# Antibody design against a Tat pathway signal sequence domain protein

The target is a Tat pathway signal sequence domain protein from Stappiaceae.

Target sequence, possibly a single domain: MRFARHLGVASAAALTLTALLATPVKAAEPKGIGLELNKVATVNGGCLLTFVASNATGAALAAAGFEFVLFSKDGVVDRMTVFDFGALPEGKTVVRQFQIAGAPCEGFGSILVNGPSGCGAAAAAPLCSAPLTASSRTAVSFGR

Starting antibody Fv, with each chain numbered sequentially: VH: QITLKESGPTLVKPTQTLTLTCTVSGFSLGFYGIHWIRQPPGKALEWLGVIFALDLTAYNAAFMSRLTITKDNSKNQVVLTMNNMDPVDTATYYCAREENQRLALDYWGQGTLVTVSS VL: DIQMTQSPSSLSASVGDRVTITCKASQDIYYSLAWYQQKPGKAPKLLIYDTSSLHTGVPDRFSGSGYGTDFTFTISSLQPEDIATYFCQQQRGIRWTFGQGTKLEIK

Here is the predicted structure of the unmutated complex.
């Protein structure tokens, strides 16, 4: 138990706790779209997904749709659907929520974002060429 | 207004390939999945498969070896191709739209009867 | 694959009667069930999604309930225009399955 011997670190632990709270989220560079699964909650027998979306593409996005794949806890594809995040203003972070019918949150193990939707139109080019990152704060993983 | 319409041959000979086109209006194929369903005369509905917004497909296992669904978003068309037709494949064929997030087929085409006989 | 067993296969009732149709899934599908009405010579129409939610424009005499494997569809007071075949459909996962249908006739 070599870590239990840091009693002098108790004063430093208060300082390190302050330093941890002050540690900046490293925002190196994202020139694209960031999606974070921020919360999942079972509501009315379905699963309410809360996403935090950021747009650093340099252009306002009037309609941002993304195709998501939801996996059961067994790793089987449960559904595949487009979530319409709507307008994503340039340089802004917004919150979007989507209700998933048919099953509670306990039915899902992970979510995959396949990519932006509607990319056949020239007006969609900023959305469709931008780098996309996905992350999760929840027990449900969320990735590409 | 949202519409779907099936078109293609109404008579096909055994062993031939069936090609049906679903033409959609009032919504974008980039945002909605399209399902194919068939119904033999006097029998139950039978789910055939789906093409999703980004072109991924899933098929009924009984038909996987001979069924292909493709689409062209710019033409608003979804195409069903079914190889090696047999008289038991005689049915009315429907295309239908999956409503986002509700897991339901909210709009259906009128259907087209395909007869497979010599 | 998830099989859907629908009962009864046919049913005859009088105007004003309460009609009940059941659907049983071979596996837990939570609430992932829809009901469709098909009148003779017509495409199916969505009535109920997510087990109990009425689709837009559907009269409130139609209702649905259930969870898991056992589901019920009810017409509270049968009307002459309700002559149709009714189908349940499971939507758990990406491979969907219909019940075999219930043909409803009026005496």
């Amino acid at each position: 138990m070599r870590f239990a011997r840091h009693l002098g670190v108790a004063s430093a632990a208060a300082l390190t706790l302050t330093a941890l709270l002050a540690t900046p989220v490293k925002a190196a560079e994202p020139k694209g779209i960031g999606l974070e699964l921020n919360k999942v909650a079972t509501v009315n027998g379905g699963c309410l997904l809360t996403f935090v979306a950021s747009n650093a593409t340099g252009a306002a996005l009037a309609a941002a749709g993304f195709e998501f794949v939801l996996f059961s806890k067994d790793g089987v594809v449960d559904r595949m659907t487009v979530f319409d995040f709507g307008a994503l203003p340039e340089g802004k972070t917004v919150v979007r929520q989507f209700q998933i019918a048919g099953a509670p949150c306990e039915g899902f193990g992970s979510i995959l974002v396949n990519g932006p939707s509607g990319c056949g139109a020239a007006a969609a080019a900023p959305l469709c060429s931008a780098p996309l990152t996905a992350s999760s704060r929840t027990a449900v993983s969320f990735g590409r | 207004q949202i519409t779907l319409k099936e078109s293609g041959p109404t008579l096909v000979k055994p062993t031939q390939t069936l090609t049906l086109t679903c033409t959609v209006s009032g919504f974008s194929l980039g945002f909605y999945g399209i399902h194919w369903i068939r119904q033999p005369p006097g029998k139950a509905l039978e789910w055939l498969g789906v093409i999703f917004a980004l072109d991924l497909t899933a098929y009924n296992a009984a038909f996987m070896s001979r069924l292909t669904i493709t689409k062209d978003n710019s033409k608003n068309q979804v195409v069903l191709t079914m190889n090696n037709m047999d008289p038991v494949d005689t049915a009315t064929y429907y295309c239908a739209r999956e409503e986002n997030q509700r897991l339901a087929l909210d709009y259906w085409g009128q259907g087209t009867l395909v007869t497979v006989s010599s | 694959d998830i099989q859907m067993t629908q009962s009864p296969s046919s049913l005859s009732a009088s105007v004003g009667d309460r009609v009940t149709i059941t659907c049983k899934a071979s596996q837990d599908i939570y609430y992932s069930l829809a009901w469709y009405q098909q009148k003779p010579g017509k495409a199916p129409k969505l009535l109920i999604y997510d087990t109990s939610s009425l689709h837009t424009g559907v009269p409130d005499r139609f209702s649905g309930s259930g969870y898991g494997t056992d589901f019920t569809f009810t017409i509270s007071s049968l009307q002459p225009e309700d002559i149709a075949t009714y189908f349940c459909q499971q939507q758990r996962g990406i491979r969907w399955t219909f019940g075999q249908g219930t043909k409803l006739e009026i005496k």

Every structure and outcome here comes from computed predictions, with no affinity measured.

## CDR-H2 and CDR-L1

Problem: With the starting antibody as the template, how is the predicted favourability of binding affected by F to N at VH position 52?

Solution: It goes down sharply, and the template stays. VH F52, in CDR-H2, rests against target M80, whereas the asparagine design cannot be placed reliably. A small polar amide is probably a poor substitute for a ring beside methionine's greasy side chain.

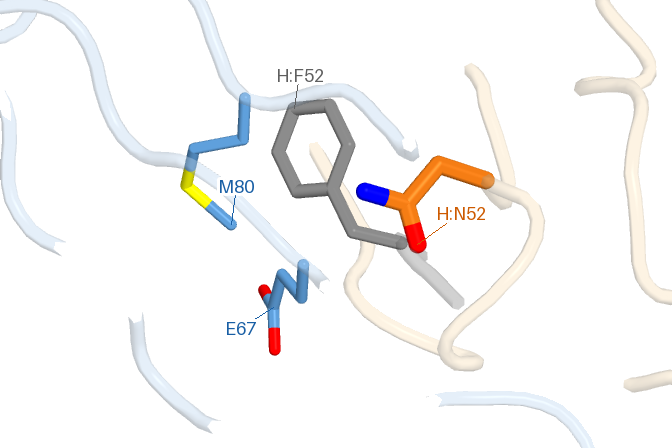
F to N at VH position 52 near target E67 and M80, with the old side chain gray, the new one orange and target residues blue. Throughout, dashed lines are the polar contacts of just the one model drawn; the description keeps to bonds found in a majority of the models.

Problem: Does S to Y at VL position 32 leave the predicted affinity intact?

Solution: No, it drops. VL S32, in CDR-L1, hydrogen-bonds to the backbone of target G102 through both its own backbone and its hydroxyl. The tyrosine design has no dependable pose, but so close an approach plausibly leaves little room for a ring.

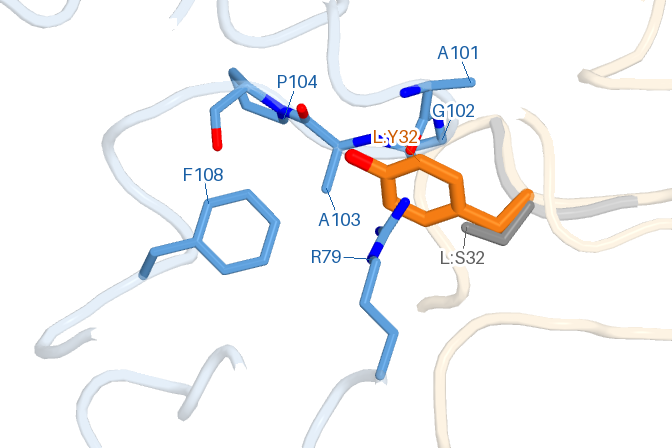
S to Y at VL position 32, laid onto the template's pose, near target R79 and A101 to P104.

Problem: Tighter or looser modelled binding after A to Y at VH position 53?

Solution: Looser. The backbone of VH A53, in CDR-H2, hydrogen-bonds to target E67. With tyrosine, the antibody's placement becomes uncertain, perhaps because the added bulk keeps the loop from approaching that glutamate.

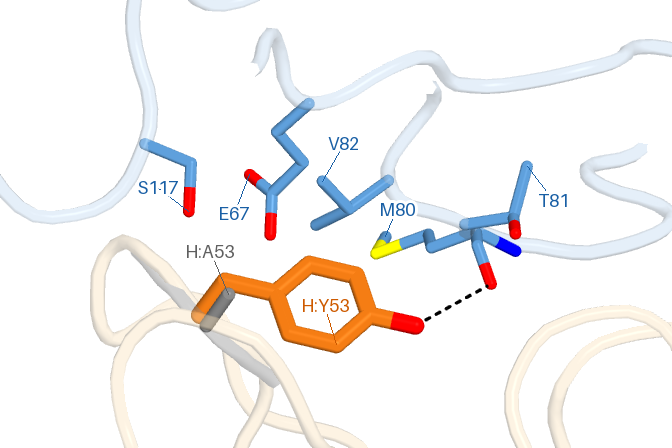
A to Y at VH position 53, near target E67, M80, V82 and S117.

Problem: What do you think: does Y to R at VL position 31 push the predicted affinity up or down?

Solution: Up, by a large margin, and this design becomes the template. Both residues lie against target G45 and G102 and share a backbone hydrogen bond with the latter. Arginine replaces a rigid ring with a flexible, charged chain, but the unchanged contacts do not explain the gain.

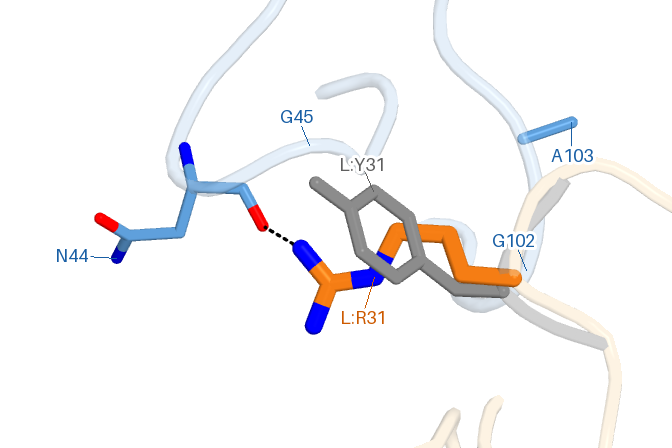
Y to R at VL position 31, near target N44, G45, G102 and A103.

## The VL loops and CDR-H1

Problem: Is a design with I to Y at VL position 29 and G to R at VL position 93 expected to bind more tightly than the template?

Solution: No, predicted binding is essentially unchanged, and neither change is kept. In CDR-L3, VL R93 trades glycine's backbone bond with target D78 for a salt bridge to target D74 and contact with target V76, while VL Q91 bonds to the backbone of target D78. In CDR-L1, position 29 loses its faint contact with target G102, VL S32 loses both bonds to it, and VL R31 leaves target G45. Gains and losses may cancel.

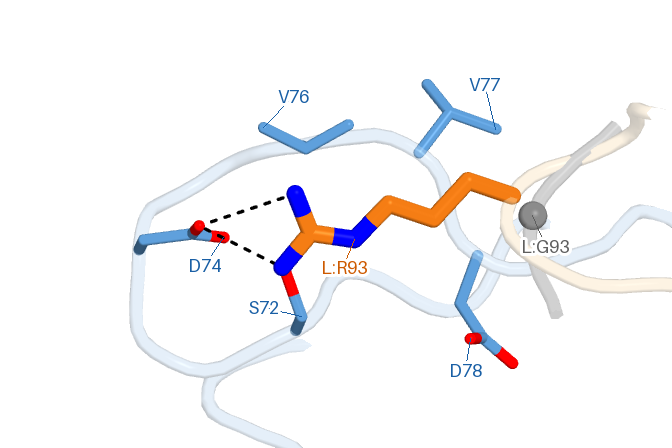
G to R at VL position 93, near target D74, V76 and D78.

Problem: Is G to N at VH position 33 tolerated without loss of predicted affinity?

Solution: Yes, and it even improves greatly, giving a new template. Glycine at this CDR-H1 position has no steady partner, whereas asparagine hydrogen-bonds to the backbone of target M80. A short amide suits the exposed backbone of a strand, and this bond probably outweighs the contact lost between VH Q101 and target F83.

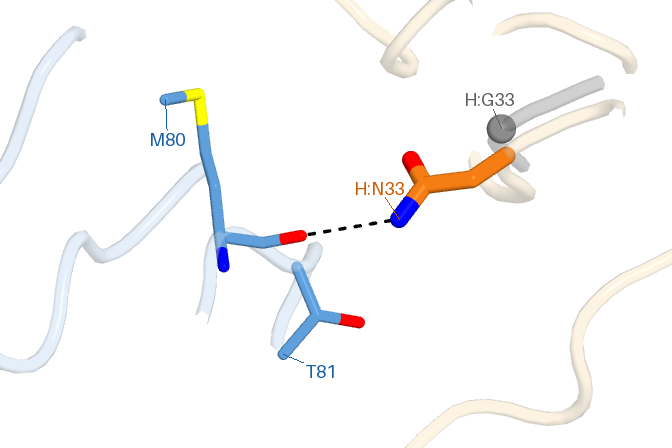
G to N at VH position 33, near target M80 and T81.

Problem: How is the computed favourability of binding affected by F to T at VH position 31 together with R to L at VL position 31?

Solution: It goes down. VH F31 covers target G65, V82 and D84, while the smaller threonine reaches only the valine. VL L31 keeps arginine's contacts with target G45 and G102. The missing ring is therefore the more visible suspect, although the paired changes cannot be separated.

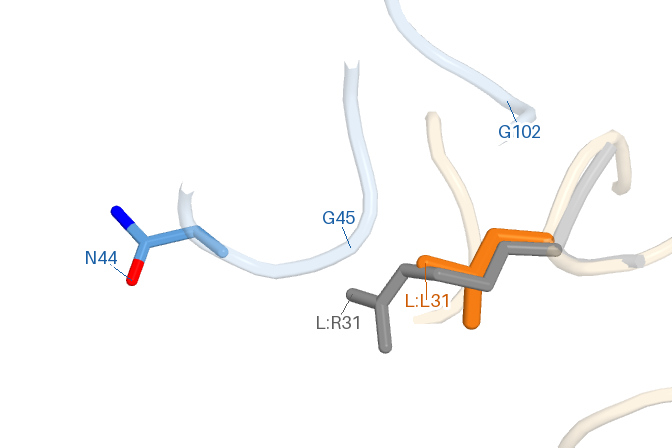
R to L at VL position 31, near target N44, G45 and G102.

## Side chains of CDR-L1 and CDR-L3

Problem: Does Y to L at VL position 30 leave the modelled affinity intact?

Solution: Yes, it is intact, and the template stays. VL Y30 lies across target A103 and P104, while leucine meets only the alanine. A smaller hydrophobic side chain appears sufficient against this target loop.

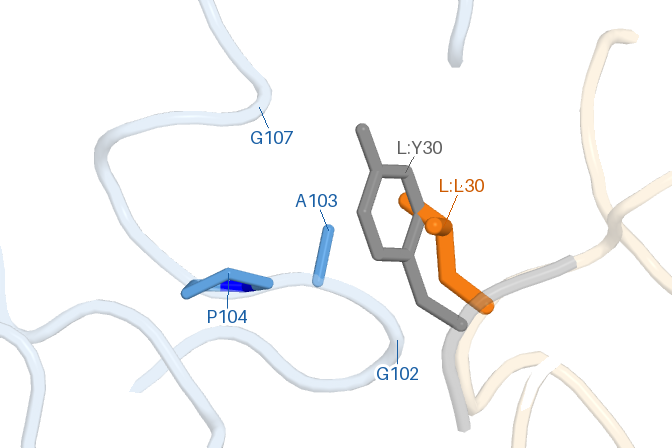
Y to L at VL position 30, near target G102, A103, P104 and G107.

Problem: Tighter or looser predicted binding after G to N at VL position 93?

Solution: Neither, really, so glycine remains. Its backbone bond with target D78 gives way to glancing contacts with target V77 and D78, while VL Y30 gains contact with target G107. That bond seems dispensable, or at least easily compensated.

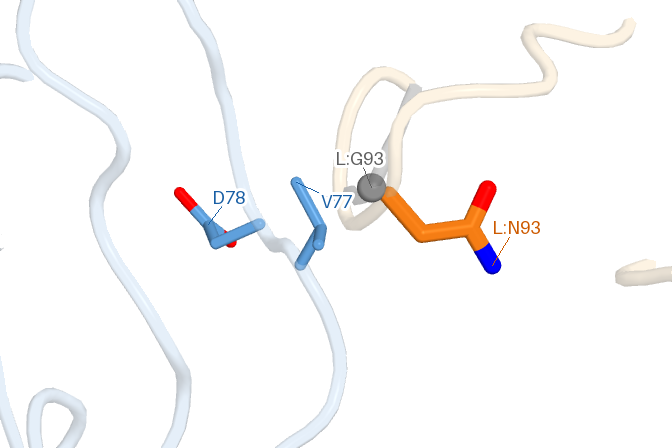
G to N at VL position 93, near target V77 and D78.

Problem: Would you say R to S at VL position 31 pushes the predicted affinity up or down?

Solution: Neither direction, it seems, and arginine stays. Serine gives up the packing against target G45 and G102, but keeps the backbone bond to the latter and adds another through its hydroxyl. Positive charge thus looks unnecessary here, and the earlier gain may owe more to removing tyrosine than to adding arginine.

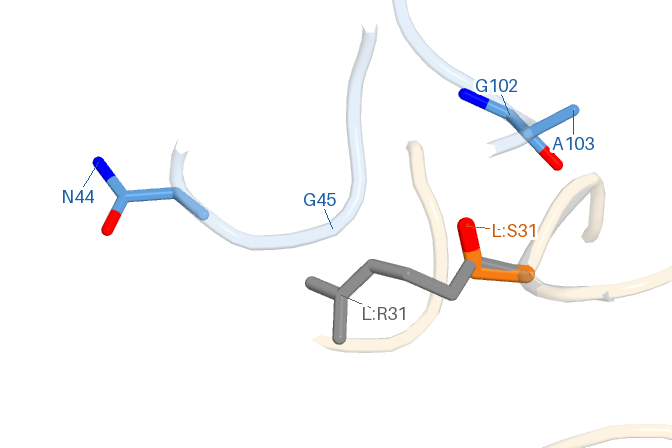
R to S at VL position 31, near target N44, G45, G102 and A103.

Problem: Is a design with I to T at VL position 94 expected to hold the target more tightly than the template does?

Solution: No, modelled binding is essentially unchanged, and isoleucine stays. In the template, VL I94 only brushes target V77, D78 and R79, while threonine settles against the valine. The larger hydrophobic side chain apparently contributes little that threonine cannot.

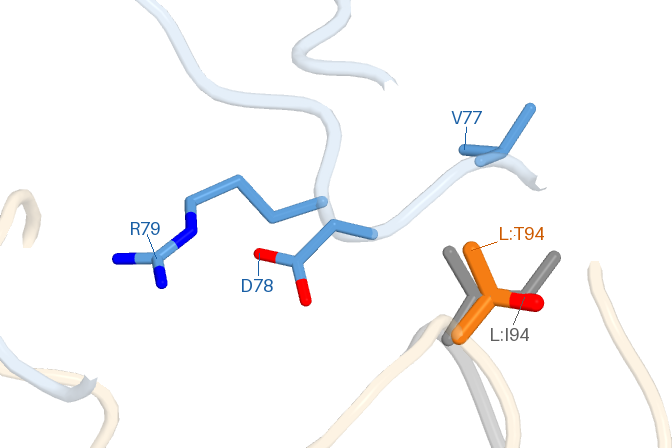
I to T at VL position 94, near target V77, D78 and R79.

## The VH loops and CDR-L3

Problem: Now that the template carries VL R31 and VH N33, is A to Y at VH position 53 tolerated without loss of predicted affinity?

Solution: No, a great deal is lost. Alanine's backbone still bonds to target E67, and tyrosine again leaves the complex without a trustworthy pose. A loss on two different templates strengthens the inference that this position has little room.

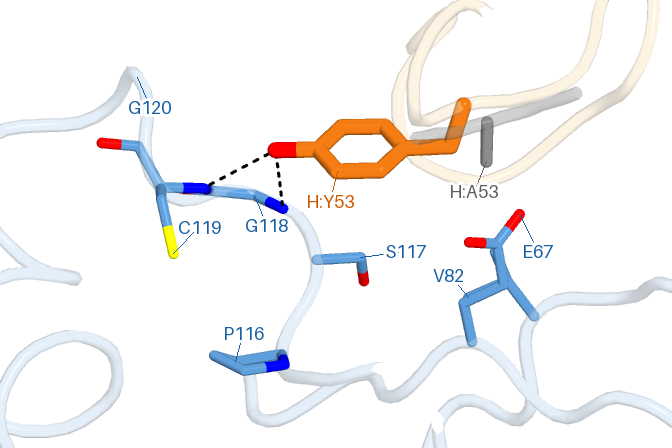
A to Y at VH position 53, near target E67, V82 and P116 to G120.

Problem: What happens to the computed favourability of binding with N to Y at VH position 100 and R to Y at VL position 92?

Solution: It falls steeply. VH N100, in CDR-H3, hydrogen-bonds to target T81 and the backbone of target V82; tyrosine instead leans on target F83 and F98. The pose shifts, and VH Q101 loses its backbone bond with target A101. VL position 92 only grazes the target with either residue. Aromatic packing probably fails to replace the CDR-H3 hydrogen bonds, though neither change is tested alone.

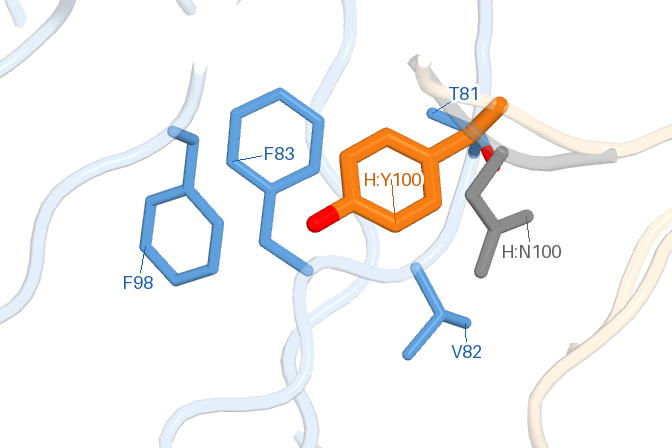
N to Y at VH position 100, near target T81, V82, F83 and F98.

Problem: Do F to H at VH position 52 and G to P at VL position 93 leave the predicted affinity intact?

Solution: Yes, it holds, though neither change is carried forward. Histidine rests on target M80 as phenylalanine does, suggesting that a flat ring is what asparagine lacks. Proline has no backbone NH, and the bond with target D78 disappears. Elsewhere, VL R92 bonds to the backbone of target G107, and VH Q101 moves from target F98 to F83, so some compensation is possible.

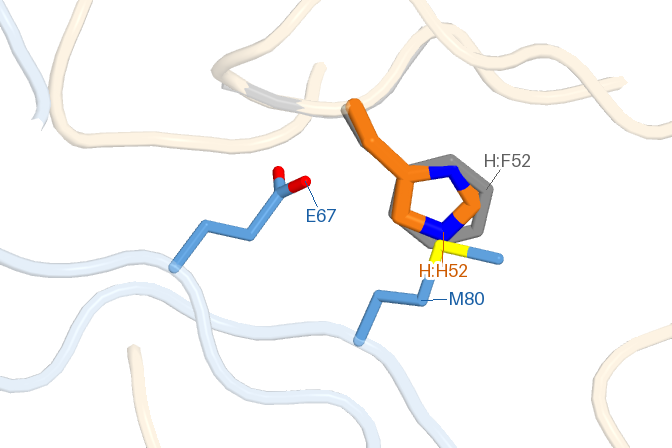
F to H at VH position 52, near target E67 and M80.

Problem: Tighter or looser computed binding after G to Y at VH position 30?

Solution: Neither, and the template stands. Glycine skims target V82 and S117, while tyrosine reaches target G118. Meanwhile, neighbouring VH F31 loses target G65 and D84, so CDR-H1 seems to exchange one patch of contact for another.

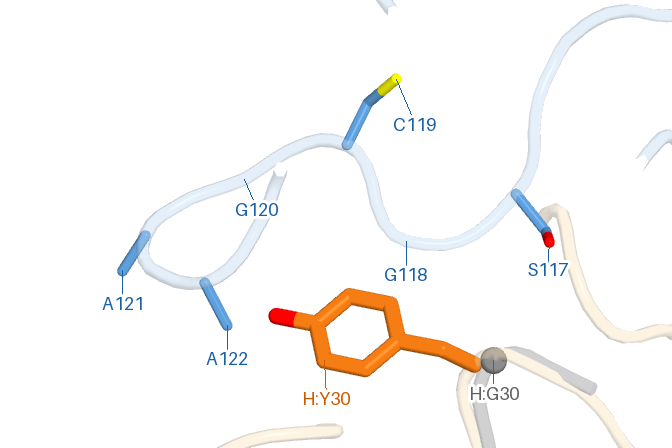
G to Y at VH position 30, near target S117 to A122.

## Around target M80 and the G102 loop

Problem: In your view, do L to K at VH position 56 and S to A at VL position 32 push the predicted affinity up or down?

Solution: Up, and both changes enter the template. VH K56 retains only a trace of leucine's contact with target M80. VL A32 keeps the backbone bond to target G102 and replaces the hydroxyl's bond with packing, while VL Y30 gains target G107. Given tyrosine's result at VL position 32, small size seems more important there than a hydroxyl, but neither change can claim the gain alone.

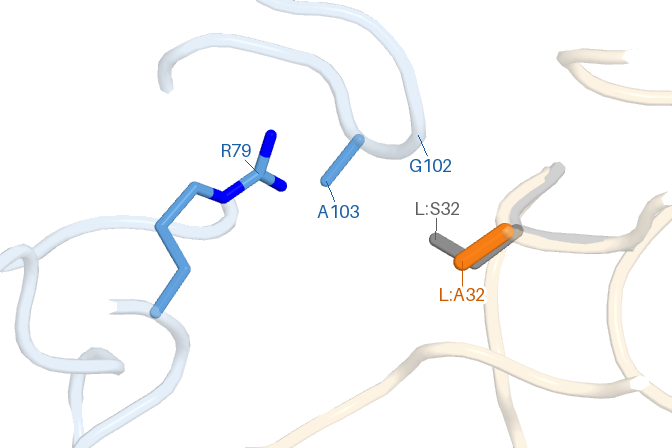
S to A at VL position 32, near target R79, G102 and A103.

Problem: Is a design with I to P at VL position 29 expected to bind more tightly than the template?

Solution: No; predicted binding is weaker, and isoleucine stays. VL I29 hardly reaches target G102, and proline makes no steady contact. However, neighbouring VL Y30 loses target A103 and P104, and VH Q101 swaps its bond to the backbone of target Q99 for contact with target I100. Proline's constrained backbone may reshape CDR-L1 and displace the residues that do meet the target.

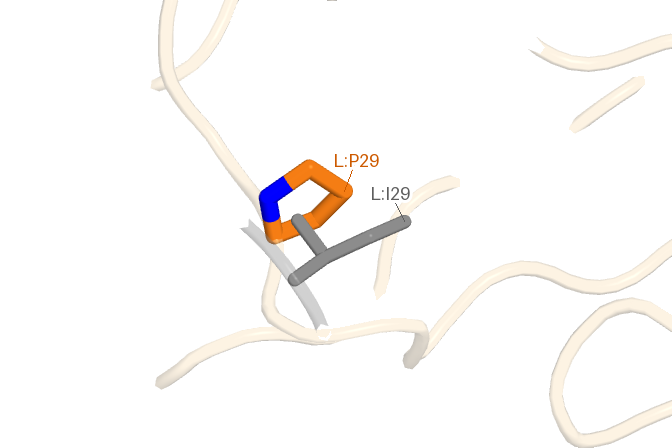
I to P at VL position 29, with no target residue close enough to be drawn.

## The whole interface

The best design carries G to N at VH position 33, L to K at VH position 56, Y to R at VL position 31 and S to A at VL position 32. It is predicted to bind far better than the start, with a confidently modelled interface.

Its sequence: VH: QITLKESGPTLVKPTQTLTLTCTVSGFSLGFYNIHWIRQPPGKALEWLGVIFALDKTAYNAAFMSRLTITKDNSKNQVVLTMNNMDPVDTATYYCAREENQRLALDYWGQGTLVTVSS VL: DIQMTQSPSSLSASVGDRVTITCKASQDIYRALAWYQQKPGKAPKLLIYDTSSLHTGVPDRFSGSGYGTDFTFTISSLQPEDIATYFCQQQRGIRWTFGQGTKLEIK

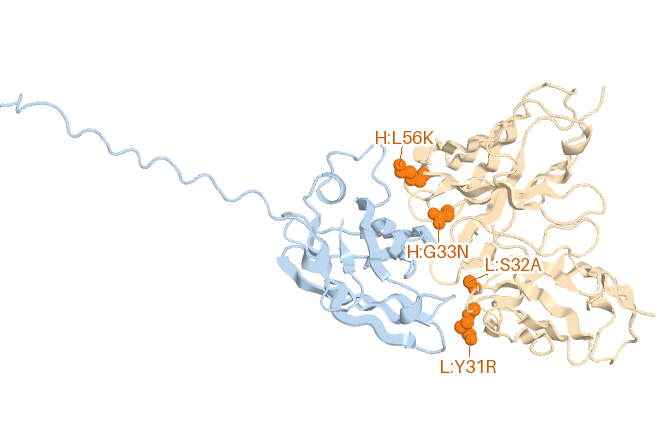
The whole final complex, with the target pale blue, the binder pale orange and the side chains that differ from the start as orange spheres.

What does this target want from a binder? Along its strands, the predictions favor amide side chains that reach exposed backbone: VH N33 to target M80, VH N100 to target V82 and VH Q101 to target Q99. They also favor a ring at VH position 52 against target M80, probably another at VH position 31 over target V82, and a small residue at VH position 53, where the CDR-H2 backbone meets target E67.

At the target's G102 loop, the predictions favor close backbone pairing, with arginine or serine at VL position 31 and a small residue at VL position 32. VH position 30 and VL positions 30, 93 and 94 accept the alternatives tried without clear gain.

The changes to avoid, by these predictions, are tyrosine at VH position 53 or VL positions 31 and 32, asparagine at VH position 52, proline at VL position 29 and, probably, trading the hydrogen bonds of VH N100 for aromatic bulk.